The target is a putative L-lactate dehydrogenase operon regulatory protein: MSAVDKAFHGLRHMIATGRLGAGERIPPEADLCEELGVSRGSLREAVRMLAALGVIEPRHGSGTYVSPLRPEDLIGSLSLTLQLLPLPGLLEVYEIRRVLEAHVAAKAAARATPGTLATLFSLIEAMEATEDPTEASELDHRFHAEIAAAGGNPTLASLLAVFRARSRKYQVFTLPEGPELRRRSDADHRVLATAIADRDPGAAAGAAEAHVAQTERWLRALMPPVEEDPLTDDAEAHGKDGTA

The starting design is a 63-residue minibinder: MTYAEIVIEALLKILNYSGGAGSEEAFILVFMILRILDPELTPEETSDAADRHVEEFMERARQ

Predicted structure:
């Protein structure tokens, strides 16, 4: 383990365990070097690494602080990595989504307001009515985002938004099979929203998982396993994770 | 396998596939997932579990 790795691990551990809390000022370098058993150069490099990850932030003229540890800041650094993923990496995203979408659906079943429920069914009706696959994809994104928001964990909602945005590169609703996929997706949306309206967390989780799994199966069957040029899809990608 | 473990494995595969993330970025993200999906762990237990997940994955990936 290098001296920089030692400094990074030690400081990270202090933050993760709460010895240095969110928003707290980092101790003077001399004290940290003594505690961690590292040189100033190694510590400074470790601090730069943690700052790049959004864990630590300098405040102009005030010193360096543990960040608020807001997940949207940490998750934001991940989004560039996700934009560059080829198809095999996207399939791992669907596995993450399967688990997390089920989790937020269960929470939404317990927590959704009548206003949220009205919005979900309104979005379903709009998806069923539109003949534009791009609009259908945008409405699909909004539907799932509304469920995630109703789950009550903004961190998790932000994480799911990042993963859903990546999925839009592989828009299945525009394929020749698109109309059939949309009919199946519309039916899945009604099962899920009904489970949420019925306040049944288990049914909501199961419906969300099944929906995402079905979307993944269609992606595997219909999209060839070749790298896509990331520049060709961005203009058409307004909420185009639309198979979920 | 727990829901947390499923998500963690998939996330680590994504990070390893990209080639851009070191073990420290992986630790931060795994720690965050554990706080969300296994909140009963103490911060110390979460830190130890995150290190274990990342270390075990990186050893498998070198094979």
């Amino acid at each position: 383990m290098s001296a920089v790795d030692k400094a990074f691990h030690g400081l990270r551990h202090m933050i993760a365990t709460g010895r240095l809390g969110a928003g707290e000022r980092i101790p003077p370098e001399a004290d940290l070097c003594e505690e961690l058993g590292v040189s100033r150069g190694s510590l400074r490099e470790a601090v730069r690494m943690l700052a790049a990850l959004g864990v630590i932030e300098p405040r102009h003229g005030s010193g360096t602080y543990v960040s608020p540890l807001r997940p949207e800041d940490l998750i934001g650094s991940l989004s560039l990595t996700l934009q560059l993923l080829p198809l095999p990496g996207l399939l791992e995203v669907y596995e993450i989504r399967r688990v997390l979408e089920a989790h937020v659906a269960a929470k939404a079943a317990a927590r959704a307001t009548p206003g949220t429920l009205a919005t979900l069914f309104s979005l379903i009706e709009a998806m069923e009515a539109t003949e534009d696959p791009t609009e259908a994809s945008e409405l699909d994104h909004r539907f799932h985002a509304e469920i995630a928001a109703a789950g009550g964990n903004p961190t998790l909602a932000s994480l799911l938004a990042v993963f859903r945005a990546r999925s839009r590169k592989y828009q299945v609703f525009t394929l020749p099979e698109g109309p059939e996929l949309r009919r199946r997706s519309d039916a899945d949306h009604r099962v899920l929203a009904t489970a949420i309206a019925d306040r049944d967390p288990g049914a909501a989780a199961g419906a969300a998982e099944a929906h995402v799994a079905q979307t993944e199966r269609w992606l595997r069957a219909l999209m060839p396993p070749v790298e896509e040029d990331p520049l060709t899809d961005d203009a058409e990608a307004h909420g185009k994770d639309g198979t979920a | 396998m727990t829901y947390a473990e499923i998500v963690i494995e998939a996330l680590l595969k994504i990070l390893n596939y990209s080639g851009g993330a070191g073990s420290e970025e992986a630790f931060i993200l795994v720690f965050m997932i554990l706080r969300i999906l296994d909140p009963e762990l103490t911060p110390e237990e979460t830190s130890d579990a995150a290190d274990r997940h990342v270390e075990e994955f990186m050893e498998r990936a070198r094979q």

The site is mostly helical. Binder helix 1 lies along target residues E92, E95, I96, V99 and L100. Helix 2 meets nonpolar target residues such as L53, L78 and L156, and helix 3 sits against the target's more polar R12, H13 and T17. All structures and outcomes here come from a structure prediction model rather than measurement, so real binding may differ. Each mutant is made from the running best and compared with it, and a mutation is carried forward only if it is expected to help.

What happens when A10I puts a larger, branched side chain into binder helix 1?

Result: The mutation is expected to hurt. Alanine sits against target E92, E95 and I96, and with isoleucine the binder cannot be placed reliably. There may be room here for little more than a methyl group.

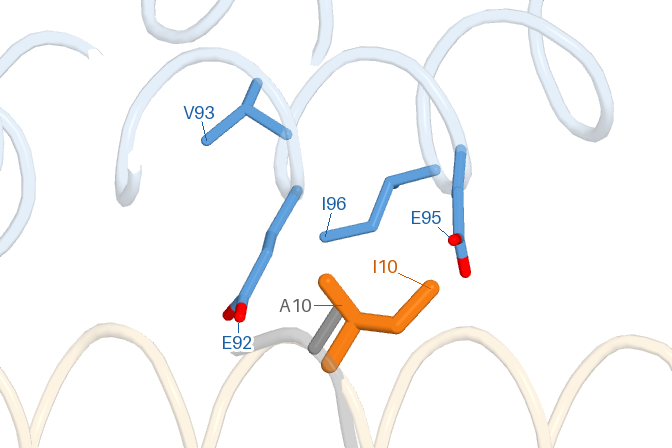
A10I is shown with the old side chain in gray, the new one in orange, and target E92, V93, E95 and I96 in blue. These views use one predicted model apiece and draw its polar contacts as dashes; the text goes by what most predictions agree on, which may be fewer bonds.

How does the binder fare when E24I trades a charge in helix 2 for a hydrocarbon?

Result: Computed binding goes up sharply, and this mutant becomes the running best. Glutamate touches target F8, whereas isoleucine lies against target R12 and V55. Binder E44 also comes into contact with target H13, so the gain may reflect better seating of the binder as well as local packing.

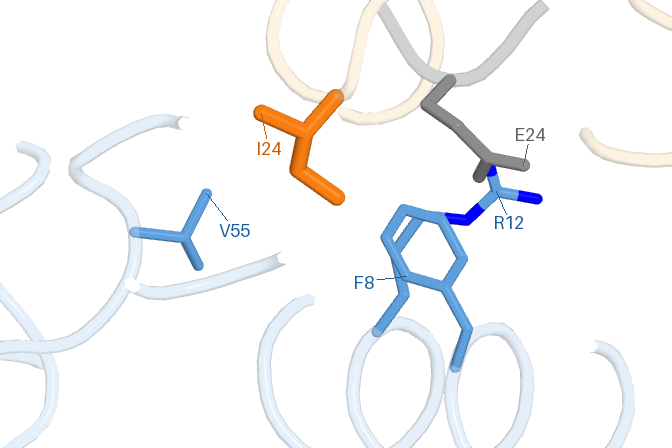
E24I is shown with target F8, R12 and V55.

Does it matter if F27Y adds a hydroxyl to an aromatic ring in helix 2?

Result: Computed binding hardly moves, so F27 stays. Either ring rests on target R12 and A16, which suggests that the ring makes the contact and the hydroxyl adds little.

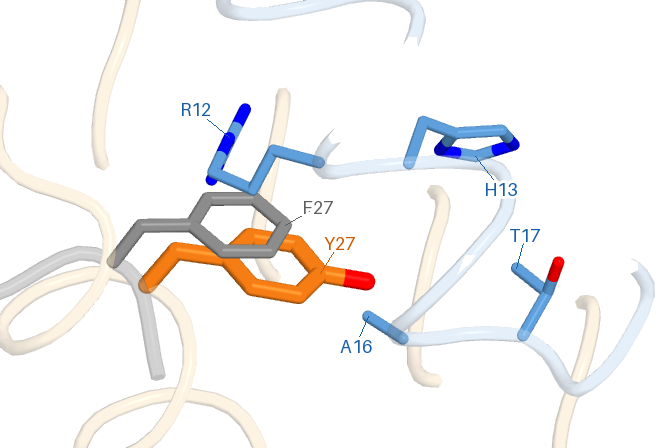
F27Y appears beside target R12, H13, A16 and T17.

What does L11R do by bringing a positive charge into helix 1?

Result: It is expected to hurt badly. Leucine only grazes target L78, I96 and F163, yet the arginine mutant has no dependable position on the target. A likely reason is that these nonpolar surroundings offer a charge nothing in return for the water it loses.

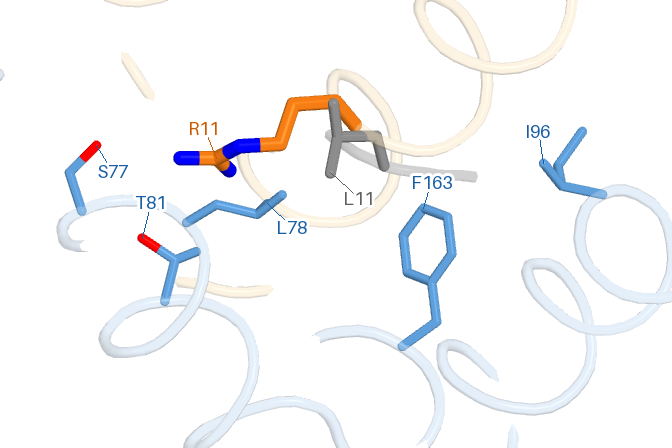
L11R is shown among target S77, L78, T81, I96 and F163.

And what of arginine in helix 2, through I28R?

Result: Computed binding goes up, and R28 joins I24 in the running best. Isoleucine just brushes target L74, while arginine lies against it and hydrogen bonds to the backbone of target L69. Binder L29 also gains contact with target L74, and binder M32 with target T155. Arginine seems suited because its long stem can pack while its tip reaches a polar partner.

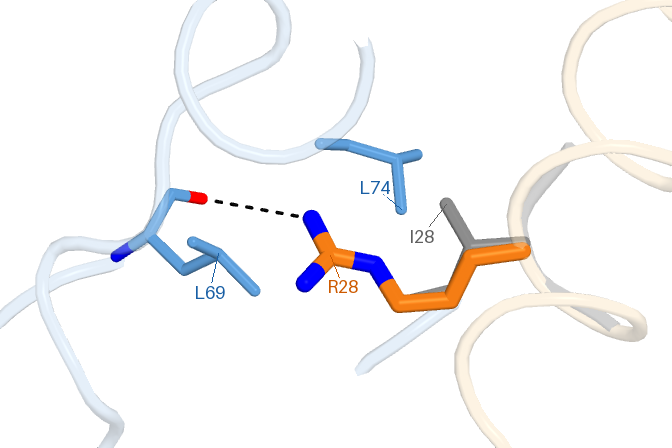
I28R is shown with target L69 and L74.

What follows when E44V makes a helix 3 side chain short and nonpolar?

Result: Computed binding falls steeply. Glutamate lies against target H13, and with valine the arrangement of the complex becomes uncertain. Valine's shorter reach and poorer fit to a helix could both contribute.

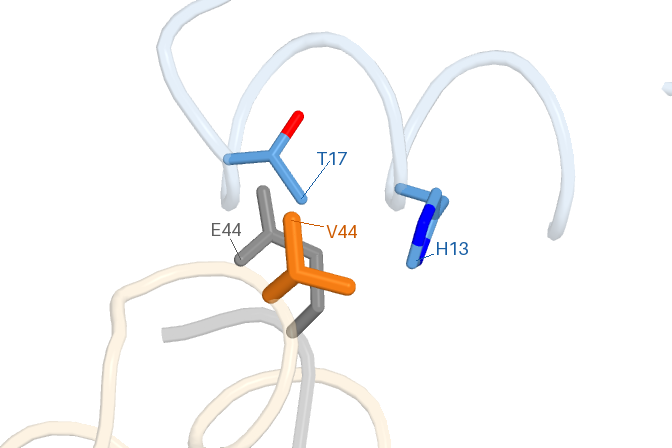
E44V appears next to target H13 and T17.

How does position 10 respond to an aromatic ring, in A10Y?

Result: This is expected to hurt a great deal. Alanine's fit against target E92, E95 and I96 gives way to a complex that cannot be modelled with confidence. As with isoleucine, crowding is the likely cause, and the larger residue costs more.

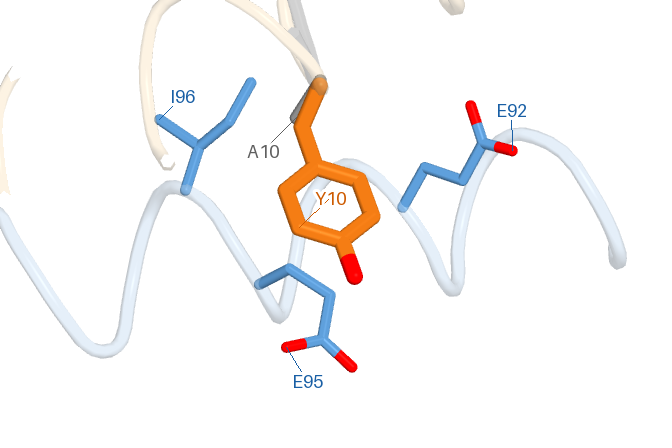
A10Y is shown against target E92, E95 and I96.

With R28 in place, what happens when I24E restores the starting glutamate?

Result: The reversal is expected to help, and it enters the running best. Like isoleucine in this background, glutamate touches target R12, L53 and V55, but it adds a salt bridge to R12. Binder E25 gains a hydrogen bond to target S77, while binder F31 loses touch with target T17. E24 lacks that salt bridge in the starting design, so R28 may seat helix 2 where the charge becomes useful. The preference at one position can depend on the rest of the binder.

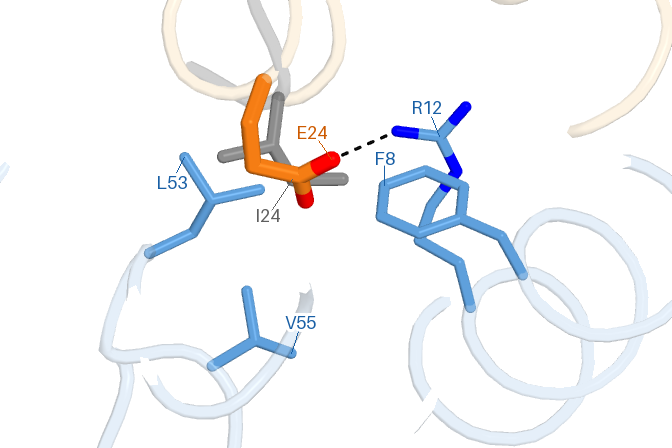
I24E is shown with target F8, R12, L53 and V55.

What is the effect of D51Q, which replaces an acid in helix 3 with a neutral amide?

Result: Little difference is expected, and D51 remains. Aspartate forms a hydrogen bond to target H9 and a salt bridge with target R12, whereas glutamine simply rests on H9. The contacts do not explain why losing these bonds has so little effect.

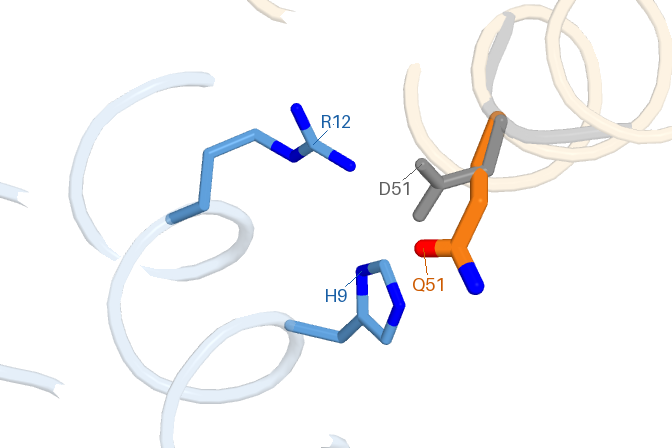
D51Q appears with target H9 and R12.

What if G20K places a lysine in the loop between binder helices 1 and 2?

Result: Computed binding rises, and K20 is carried forward. Glycine has no consistent contact with the target, but lysine hydrogen bonds to target T81. This added reach apparently outweighs the contact that binder Y17 loses with target P88.

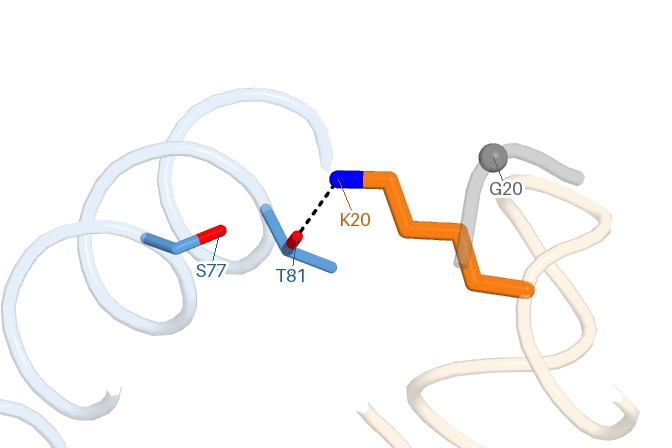
G20K is shown near target S77 and T81, with the old binder laid onto the new pose.

How does a phenyl ring compare with arginine, in R28F?

Result: Computed binding goes down. Arginine's contacts with target L69 and L74, including the backbone hydrogen bond, are replaced by packing against target R12, A16 and V55. Helix 1 contacts change too: binder K13 gains a salt bridge to target E92 and binder S18 a hydrogen bond to target T81, while binder I6, V7 and I14 lose some nonpolar contact. The gains seem not to cover the losses.

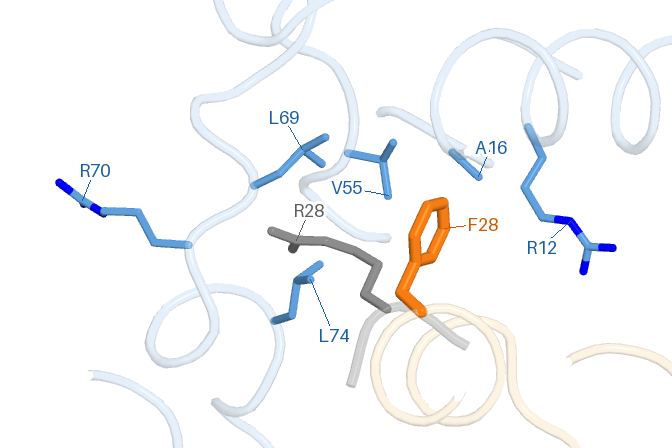
R28F is shown with target R12, A16, V55, L69 and L74.

What comes of I14R, which sets a long, charged side chain farther along helix 1?

Result: A large drop in computed binding follows. Isoleucine nestles among target L82, L85, E92 and V93, and the arginine mutant finds no convincing placement. Despite the nearby acid, this patch is probably too tight or too nonpolar for arginine.

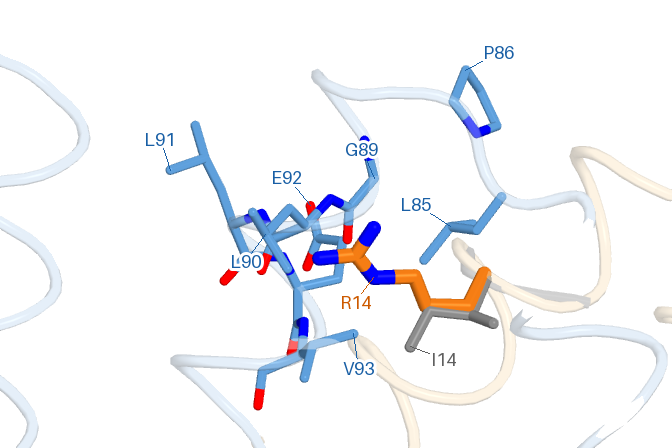
I14R is shown near target L85, P86, G89, E92 and V93, with the mutant laid onto the earlier design's pose.

What happens when L37A trims a helix 2 side chain to a methyl group?

Result: The trimming is expected to hurt severely. Leucine reaches target L100 and H103, while alanine makes no lasting contact. Binder M32 picks up target L74, but that apparently cannot replace the missing packing.

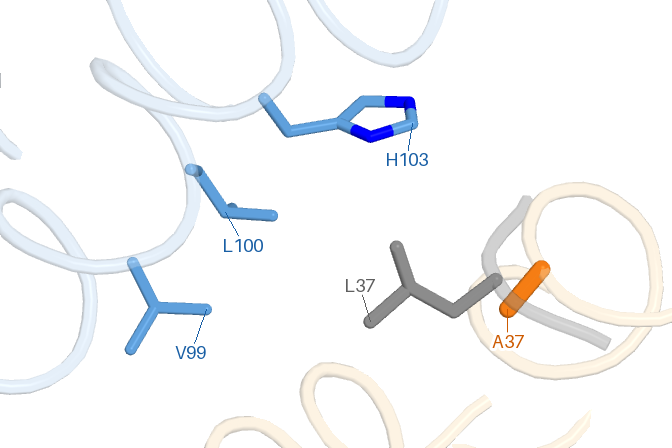
L37A appears beside target V99, L100 and H103.

How does position 44 take to a polar ring, in E44H?

Result: Computed binding goes far down. Glutamate rests on target H13 and T17, but histidine is modelled elsewhere, touching target V4 and hydrogen bonding with target S2 and, through backbone, D5. Binder E24 switches its salt bridge from target R12 to R48, and binder K20 its hydrogen bond from target T81 to S77. Taken with E44V, this suggests that glutamate helps hold the binder in register.

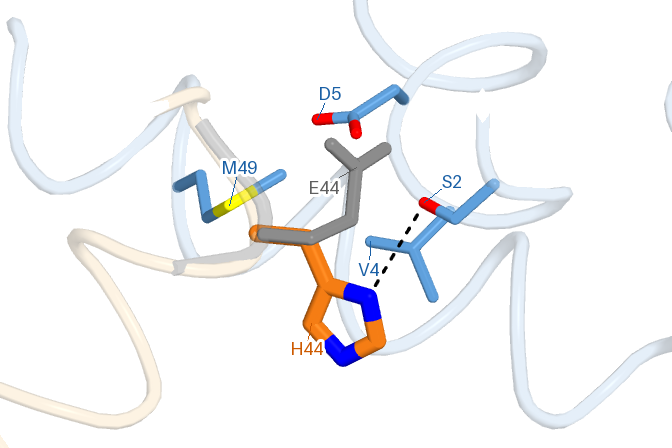
E44H is shown with target S2, V4, D5 and M49, with the old binder laid onto the new pose.

What difference does one extra carbon make in helix 1, with V7I?

Result: It is expected to hurt. Both side chains touch target I96, V99 and L100, but in the mutant binder I6 loses target V99, while binder M32 gains target L74. The extra bulk may nudge helix 1 out of a close fit.

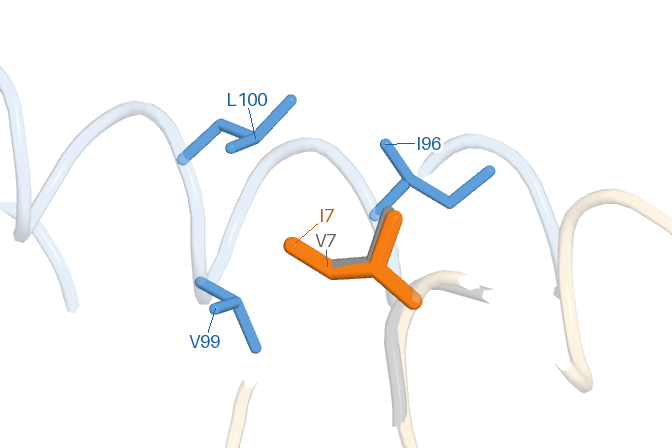
V7I is shown against target I96, V99 and L100.

What about R28Y, which gives position 28 a ring with a polar tip?

Result: Computed binding declines. Tyrosine keeps contact with target L69 and L74 and adds target I15 and A16, but the hydrogen bond to the L69 backbone is gone, and binder E44 loses target T17. Neither aromatic replacement makes that bond, which points to it as a source of arginine's advantage.

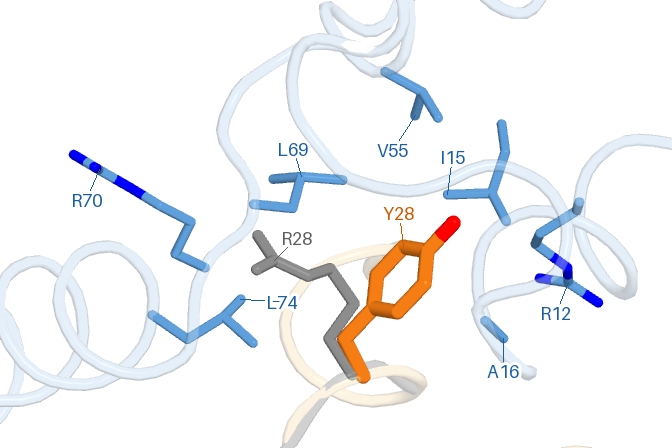
R28Y appears among target I15, A16, L69 and L74.

How does the binder respond when L29Q swaps a helix 2 leucine for a polar residue of similar size?

Result: The swap is expected to hurt greatly. Leucine lies against target L74 and L78, whereas glutamine hydrogen bonds to the L74 backbone. Binder L11 gains target L78, but binder R28 loses its hold on target L69 and binder L37 loses target H103. The new bond seems a poor trade for nonpolar packing that keeps helix 2 seated.

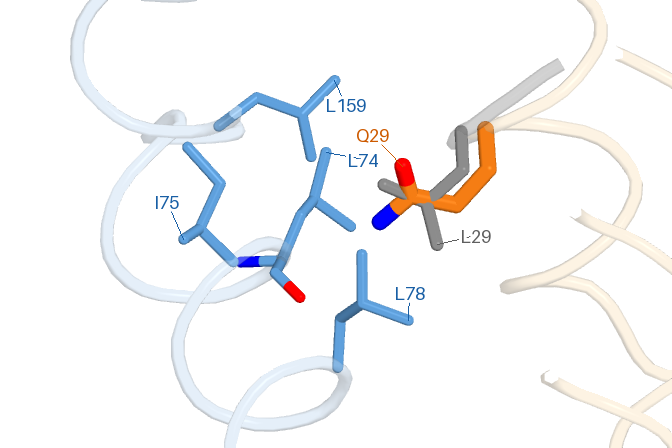
L29Q is shown with target L74, I75, L78 and L159.

What does a positive charge do near the start of helix 1, in I6R?

Result: Computed binding stays about level, so I6 is retained. Isoleucine touches target E95 and V99. Arginine keeps the V99 contact and forms salt bridges with target E95 and E209, but it also comes close to target R98. Attraction and repulsion may roughly cancel.

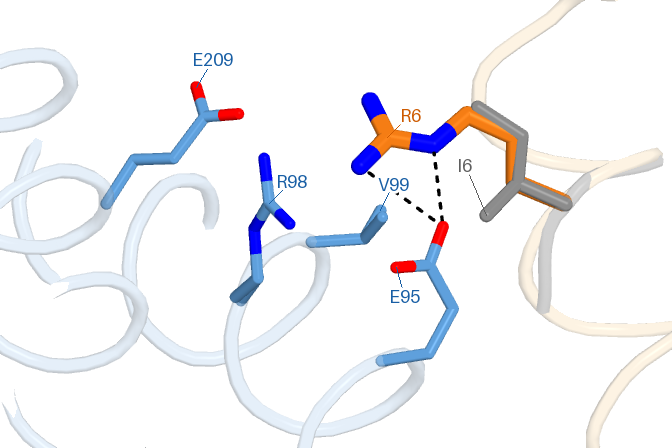
I6R appears with target E95, R98, V99 and E209.

The best design overall carries I28R and G20K, has glutamate again at position 24, and is predicted to bind far better than the start: MTYAEIVIEALLKILNYSGKAGSEEAFRLVFMILRILDPELTPEETSDAADRHVEEFMERARQ

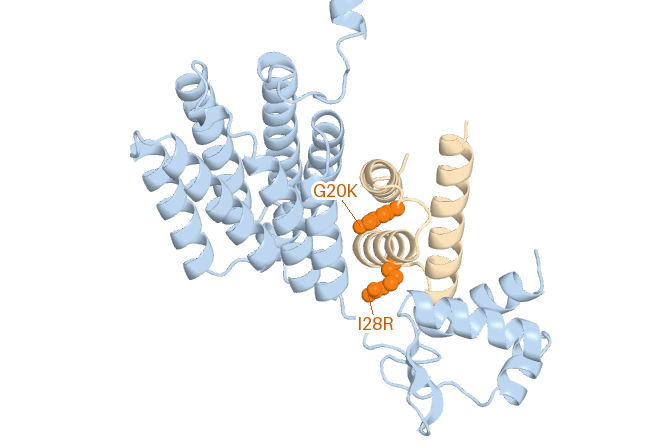
The whole final complex is shown with the target in pale blue, the binder in pale orange, and the side chains that differ from the start as orange spheres.

Against this target, the predictions favor nonpolar side chains of closely matched size along binder helices 1 and 2. These are valine at 7 and a small alanine at 10 against the target helix around I96, isoleucine at 14 by target L85 and V93, leucine at 11 and 29 near target L78, and a leucine at 37 that reaches target L100 and H103.

Around that core, they favor polar side chains with a partner in reach: binder R28 for the backbone of target L69, binder K20 for target T81, and binder E44 against target H13 and T17. At binder position 24, isoleucine is preferred alongside I28, but with R28 present the preference turns to glutamate, paired with target R12. Binder positions 6, 27 and 51 tolerate the one alternative tried at each.

The predictions argue against added bulk at binder positions 7 and 10, arginine at 11 or 14, a polar residue such as glutamine at 29, a short side chain at 37, aromatic rings at 28, and valine or histidine at 44. They favor a new hydrogen bond or salt bridge only when the main nonpolar packing survives.